Q: What does the starting design look like against its target, the FAD assembly factor SdhE?

Target: MEKSLLVKQLNFKARRGMKETSRIVRNLLDQIEDMSDEDLLELKKFIDLDDQKMFDYIFKHREIFFKDFSKLKKYFII

Starting binder: SDRLGELFERLERELLRYGIDEEMAKALMVEALMAKNEEELDENIRRAERLIRRYGGVSEESKEEAIRRAREIFREIFEEKRRLREELRRQ

Co-folded model of the target and the binder:
Amino acid sequence: MEKSLLVKQLNFKARRGMKETSRIVRNLLDQIEDMSDEDLLELKKFIDLDDQKMFDYIFKHREIFFKDFSKLKKYFII
Amino acid sequence: SDRLGELFERLERELLRYGIDEEMAKALMVEALMAKNEEELDENIRRAERLIRRYGGVSEESKEEAIRRAREIFREIFEEKRRLREELRRQ
Repeated sequence: MEKSLLVKQLNFKARRGMKETSRIVRNLLDQIEDMSDEDLLELKKFIDLDDQKMFDYIFKHREIFFKDFSKLKKYFII
Repeated sequence: SDRLGELFERLERELLRYGIDEEMAKALMVEALMAKNEEELDENIRRAERLIRRYGGVSEESKEEAIRRAREIFREIFEEKRRLREELRRQ
């Protein structure tokens, strides 16, 4: 898949039914210029999570989150 | 050893204790997460205060207690994030 097409798809998926996850996804997408191809693939997996699972990873299961999405860790700590 | 996780749980618990509903508590946890610098921290605290005052649905006393606790915990989360960034820089 072309990187530009993937980026467009990810921006569209920032529109979510849950406002909290929408803000989280937009915060990540604001950093997309810094992301490698490997980072972007992992971001896609993250954005494909449903809203409740995404929220729980970030706030309730943080050790598992950073293990499963290790390439994204740096975008949440800065 | 997940200090941030403990702080987010404490924030949620205190908000619910003062009668703030679960959906607002989730919104406030995101406000606490997103502050990158002192200016954003102050802005996000003010946004949290507005949300609680306007939509809290509880007594004015409970709103003020929720706001006071949220402000304190937002700052603790901000400082812990700063500590973690310094720790990662050393690795």

A: It is a helical minibinder of 91 residues. Its second helix lays Lys26, Met29, Val30, Leu33 and Met34 across a target surface that includes Glu20, Ile24, Phe55 and Phe59. The first helix adds Phe8 against target Phe59, and the fourth reaches target Ile77 and Ile78. Binder Asp2, Glu12 and Glu31 form salt bridges with target Arg62, Lys60 and Arg23, respectively. All structures and outcomes here are computed, so experiments might show otherwise.

Q: Does the binder get better or worse with leucine in place of Lys26 and phenylalanine in place of Arg85?

A: Far worse, by prediction. Lys26 hydrogen-bonds to target Gln52, and Arg85 to the backbone of target Ile77 and Ile78. Neither new side chain can do that, which may be why this candidate finds no reliable placement.

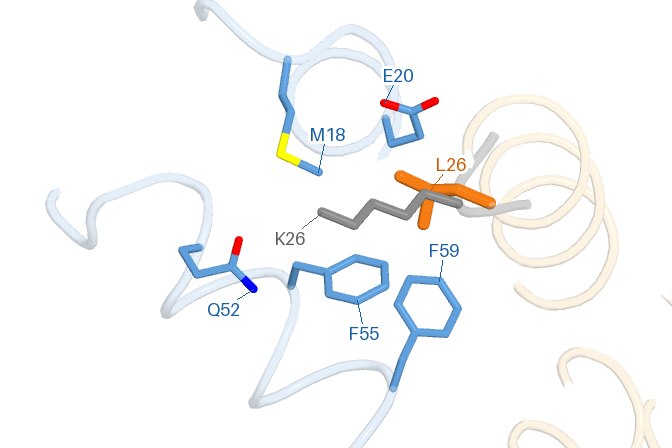
Leucine in place of Lys26 near target Glu20, Gln52 and Phe55, with the old side chain gray, the new orange and the target blue. Throughout, dashed lines are the polar contacts of just the one model drawn; the text goes by what most predictions agree on, which may be fewer bonds.

Q: Tighter or looser with isoleucine in place of Ala27, glycine in place of Met29 and arginine in place of Glu64?

A: Much looser in the model, with no dependable pose. Glycine removes Met29's packing against target Phe55 and Phe59 and may weaken the helix, though the other swaps could contribute.

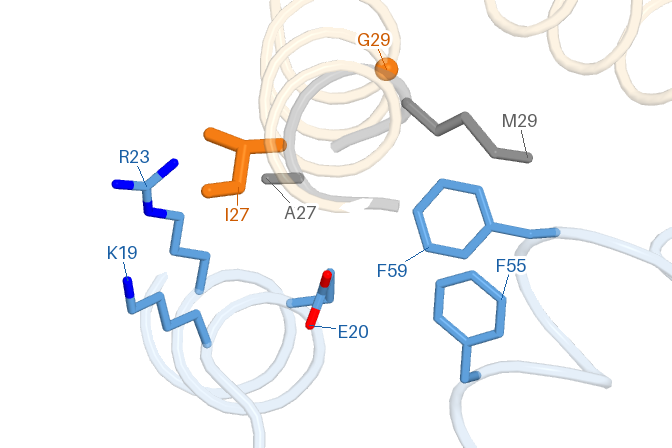
Glycine in place of Met29 and isoleucine in place of Ala27, near target Glu20, Phe55 and Phe59.

Q: True or false: histidine in place of Phe8 and alanine in place of Met29 leave binding about equal?

A: False; predicted binding is far worse, and the placement uncertain. Both original residues touch target Phe59, so a more polar ring and a lone methyl probably cover it poorly.

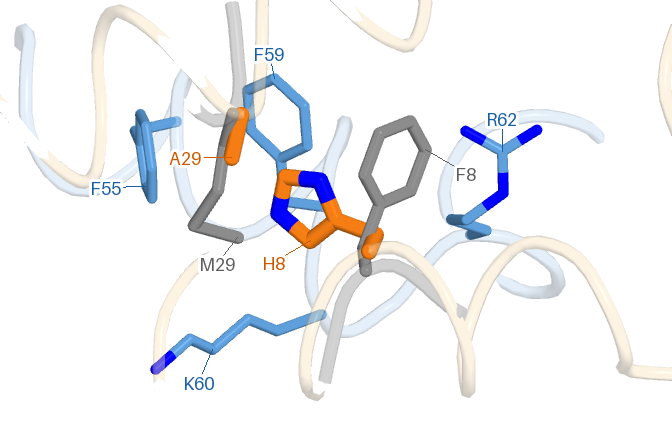
Histidine in place of Phe8 and alanine in place of Met29, overlaid on the earlier pose near target Phe59.

Q: How would you classify methionine in place of both Phe8 and Glu12, with alanine in place of Leu33?

A: Predicted binding decreases. Positions 8 and 33 still touch target Phe59, but the salt bridge to target Lys60 disappears. New bridges from binder Lys36 and Glu40 to target Asp30 and Arg23 apparently cannot compensate.

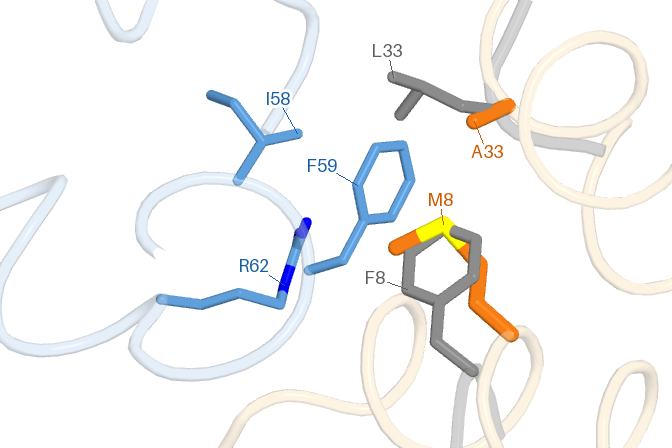
Methionine in place of Phe8 and alanine in place of Leu33, near target Phe59 and Arg62.

Q: Better or worse with isoleucine in place of Lys26, arginine in place of Met34 and lysine in place of Arg47?

A: A far worse binder is predicted, without a settled pose. Isoleucine cannot hydrogen-bond to target Gln52, and Arg34 puts positive charge where methionine meets target Arg23. Either could hurt.

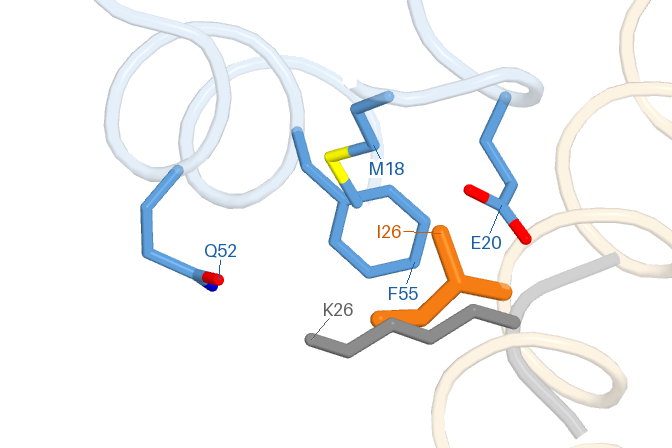
Isoleucine in place of Lys26, overlaid on the earlier pose near target Gln52 and Phe55.

Q: Tighter or looser with isoleucine in place of both Lys26 and Ala27?

A: Looser, as modelled. Both isoleucines touch target Glu20, and Ile26 still meets target Phe55, but the hydrogen bond to target Gln52 goes. Lysine's charged tip plausibly suits this polar edge better.

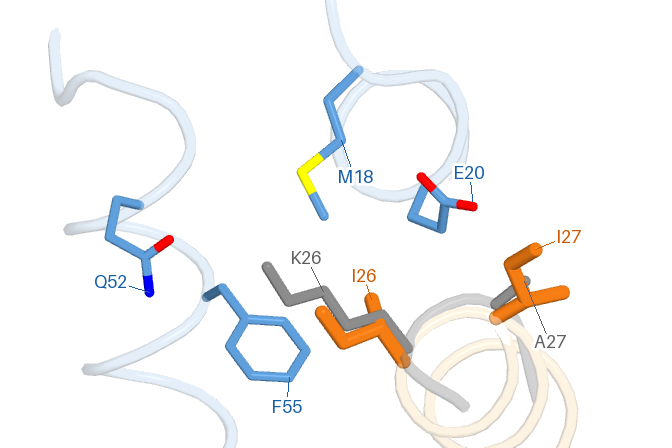
Isoleucine in place of Lys26 and Ala27, near target Glu20 and Gln52.

Q: True or false: binding stays similar with tyrosine in place of Phe8 and glutamate in place of both Gly56 and Leu84?

A: True, by prediction. Tyr8 keeps the contacts with target Phe59 and Arg62, and Glu56 makes no lasting contact. Glu84 settles against target Ile77 as binder Leu88 leaves it.

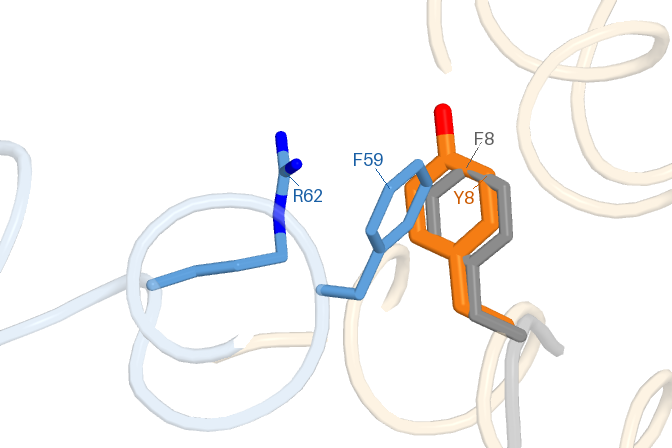
Tyrosine in place of Phe8, near target Phe59 and Arg62.

Q: How would you classify phenylalanine in place of Lys36 and isoleucine in place of Leu88?

A: Computed binding is essentially unchanged. Phe36 rests on target Ile78, and Ile88 preserves the contact with target Ile77. The start remains the best design so far.

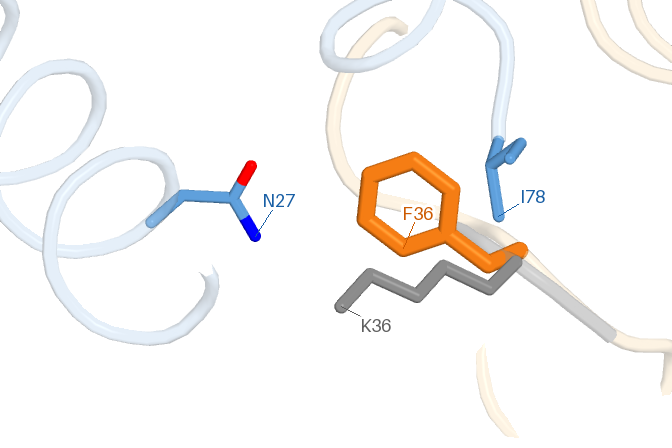
Phenylalanine in place of Lys36, near target Asn27 and Ile78.

Q: Better or worse with tyrosine in place of both Phe8 and Leu33?

A: A better binder is predicted, and both swaps carry forward. Leu33 reaches only target Phe59, while Tyr33 adds target Ile24, Ile58, Phe76 and Ile77, hydrogen-bonding to the last one's backbone. Tyr8 keeps the old contacts, suggesting that the gain comes from the larger ring at 33 filling a hydrophobic hollow, though that swap never appears alone.

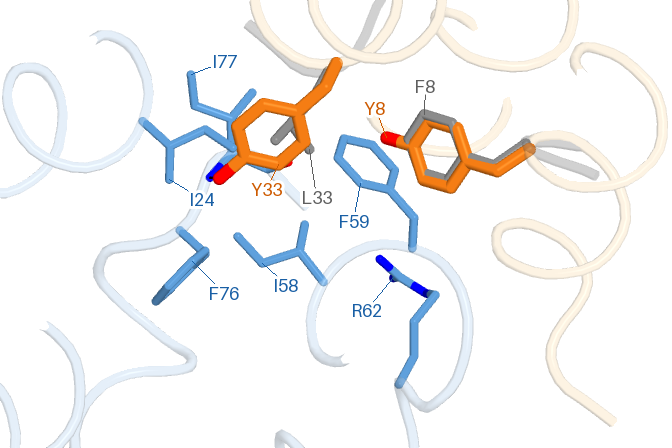
Tyrosine in place of Leu33 and Phe8, near target Ile24, Phe59, Phe76 and Ile77.

Q: Tighter or looser with phenylalanine in place of Tyr8, tryptophan in place of Glu23 and alanine in place of Leu88?

A: Much looser, the model says. Ala88 no longer reaches target Ile78, and binder Tyr33 loses its hydrogen bond. Phe8 keeps its partners, while Trp23 only grazes target Glu20.

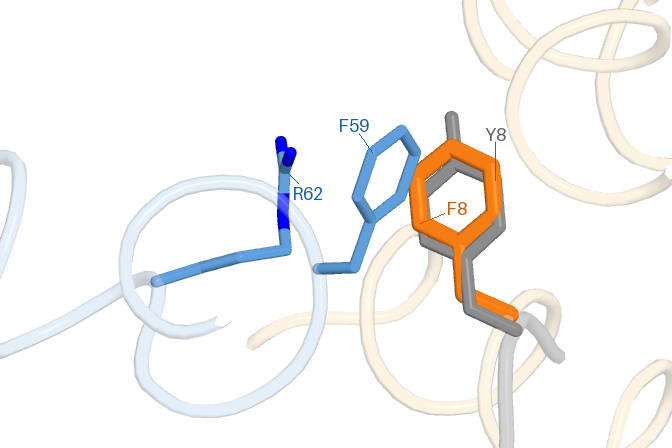
Phenylalanine in place of Tyr8, near target Phe59 and Arg62.

Q: True or false: arginine in place of Met34 and phenylalanine in place of Arg47 leave binding comparable?

A: False; this candidate is expected to bind far worse and has no trustworthy pose. Met34 lies against target Asn27 and Ile77, where arginine may fit badly, outweighing any relief of repulsion between binder Arg47 and target Arg23.

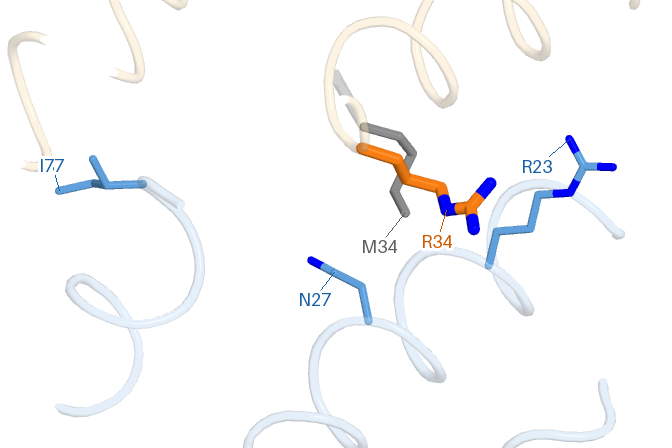
Arginine in place of Met34, near target Arg23, Asn27 and Ile77.

Q: How would you classify threonine in place of Gly5, glutamate in place of Leu84 and phenylalanine in place of Leu88?

A: Predicted binding increases, and all three are kept. Thr5 reaches target Lys60, Glu84 forms a salt bridge with target Arg62, and Phe88 spreads over target Lys74, Ile77 and Ile78, whereas the leucines rest only on the last. Any of these gains could offset the loss of binder Tyr33's hydrogen bond.

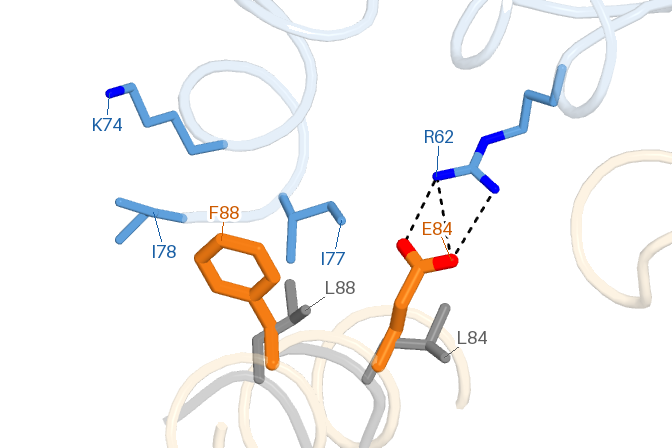
Phenylalanine in place of Leu88 and glutamate in place of Leu84, near target Arg62, Lys74 and Ile77.

Q: Better or worse with asparagine in place of Asp2 and leucine in place of Tyr33?

A: Far worse, as computed. Asn2 loses the salt bridge to target Arg62. Leu33 touches the same target residues as Tyr33 now does, Ile24, Ile58 and Phe59, perhaps less snugly. The two effects cannot be separated.

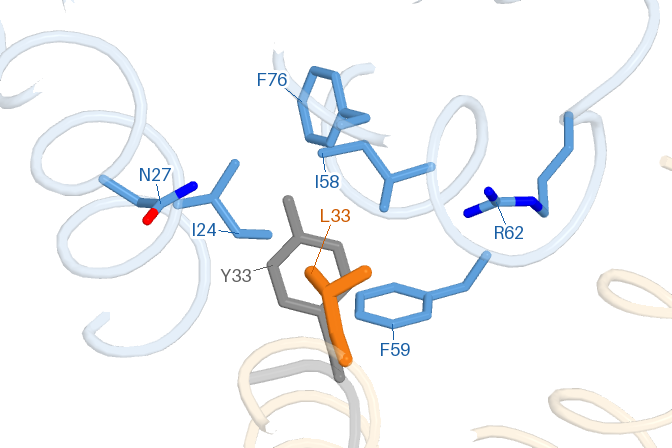
Leucine in place of Tyr33, near target Ile24, Ile58 and Phe59.

Q: Tighter or looser with leucine in place of Glu12 and phenylalanine in place of Glu23?

A: Much looser, by prediction. Position 23 only brushes target Glu20 either way, so the likelier cause is losing Glu12's salt bridge to target Lys60.

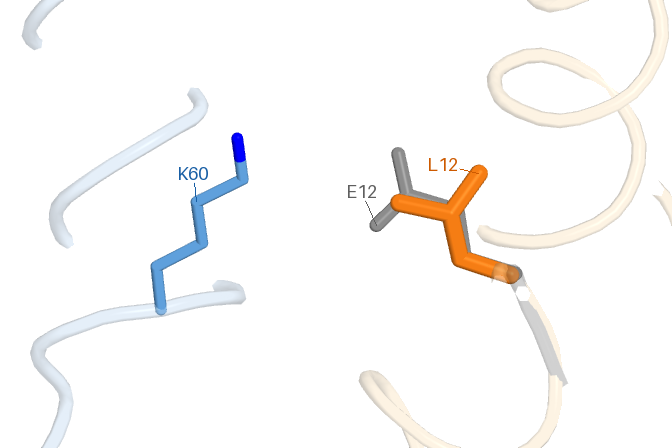
Leucine in place of Glu12, near target Lys60.

Q: True or false: binding holds level with aspartate in place of both Leu4 and Tyr8, and valine in place of Arg85?

A: False; modelled binding is far worse, with no clear placement. Short, charged aspartates probably cannot reproduce the packing on target Arg62 and Phe59, and valine's side chain cannot hydrogen-bond to the backbone of target Ile78.

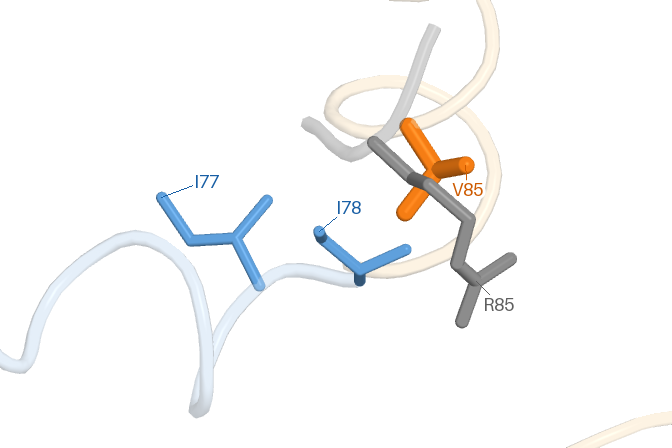
Valine in place of Arg85, overlaid on the earlier pose near target Ile77 and Ile78.

Q: How would you classify tryptophan in place of Leu4 and arginine in place of Tyr33?

A: Expected binding decreases sharply, and no convincing pose emerges. Arginine would bring charge among target Ile24, Ile58 and Phe59, while tryptophan may crowd target Arg62.

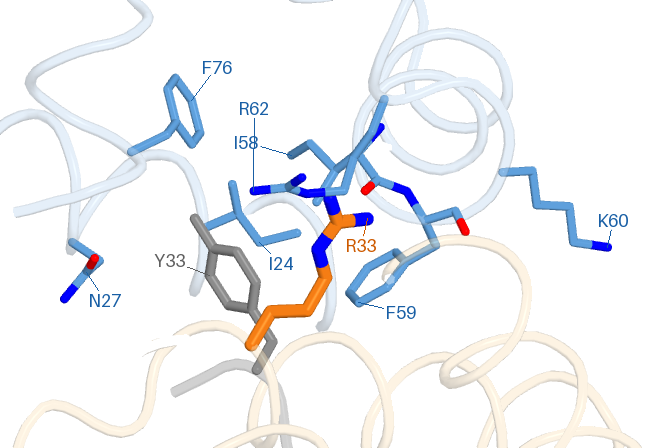
Arginine in place of Tyr33, overlaid on the earlier pose near target Ile24, Ile58 and Phe59.

Q: Better or worse with glycine in place of Ala27 and glutamate in place of Asp42?

A: Better in the model, and both swaps stay. Their own contacts do not explain it: position 27 still skims target Glu20, and 42 has no steady partner. Elsewhere, binder Met34 regains target Arg23 and Ile24, binder Tyr33 trades target Ile24 for Ile78, and binder Arg47 no longer sits near the like charge of target Arg23.

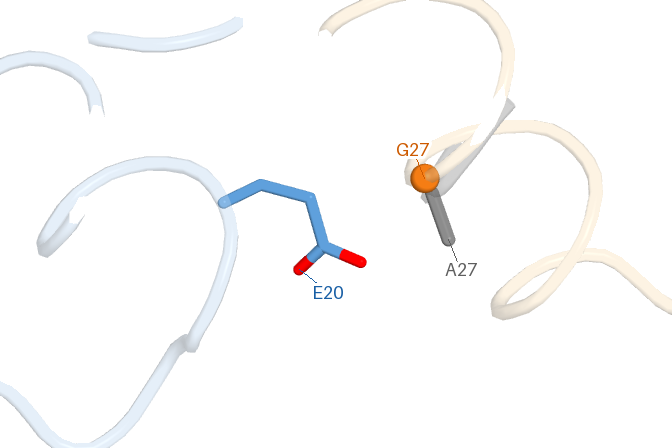
Glycine in place of Ala27, near target Glu20.

Q: Tighter or looser with phenylalanine in place of Ser1, serine in place of Glu9 and arginine in place of Glu31?

A: Much looser binding is predicted, with the pose unresolved. Ser1 and Glu9 hardly touch the target, so suspicion falls on reversing the charge of Glu31, which pairs with target Arg23.

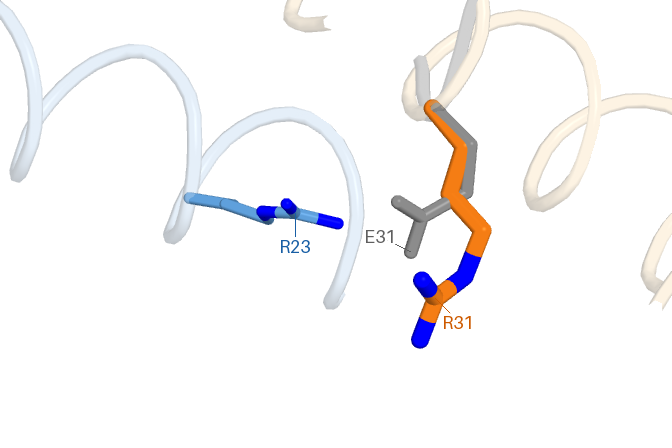
Arginine in place of Glu31, overlaid on the earlier pose near target Arg23.

Q: True or false: glycine in place of Thr5, alanine in place of Met29 and leucine in place of Glu84 match the best design so far?

A: False; computed binding is far worse. Each swap gives something up: position 5 leaves target Lys60, 29 leaves target Phe55, and 84 loses its salt bridge to target Arg62.

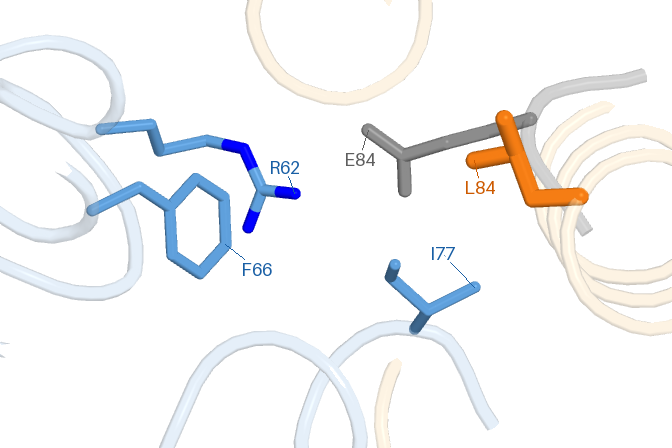
Leucine in place of Glu84, near target Arg62, Phe66 and Ile77.

Q: Which design is best overall?

A: The one carrying Thr5, Tyr8, Gly27, Tyr33, Glu42, Glu84 and Phe88. It is predicted to bind far better than the start, with a confidently modelled interface.

Final binder: SDRLTELYERLERELLRYGIDEEMAKGLMVEAYMAKNEEELEENIRRAERLIRRYGGVSEESKEEAIRRAREIFREIFEEKRREREEFRRQ

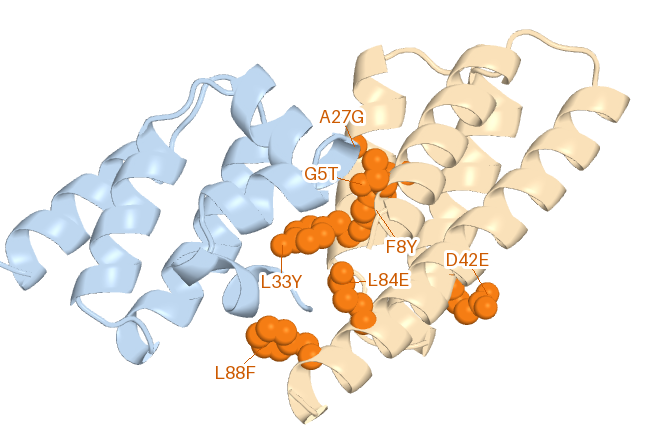
The final complex, with the target pale blue, the binder pale orange and changed side chains as orange spheres.

Q: What does this target want from a binder?

A: The predictions favor hydrophobic cover for target Phe55 and Phe59, supplied by an aromatic ring at binder position 8, Met29, Val30 and Tyr33, with Met34 alongside. Around that core, they favor glutamates at binder positions 12, 31 and 84, facing target Lys60, Arg23 and Arg62. They also favor long hydrogen-bond donors, binder Lys26 and Arg85, and a large ring at 88 against the target's C-terminal end.

Because the swaps come in groups, individual roles remain inferences. Still, the predictions argue against shrinking binder Met29, putting charge at 8, 33 or 34, making 26 or 85 hydrophobic, and removing or reversing the charges of those three glutamates.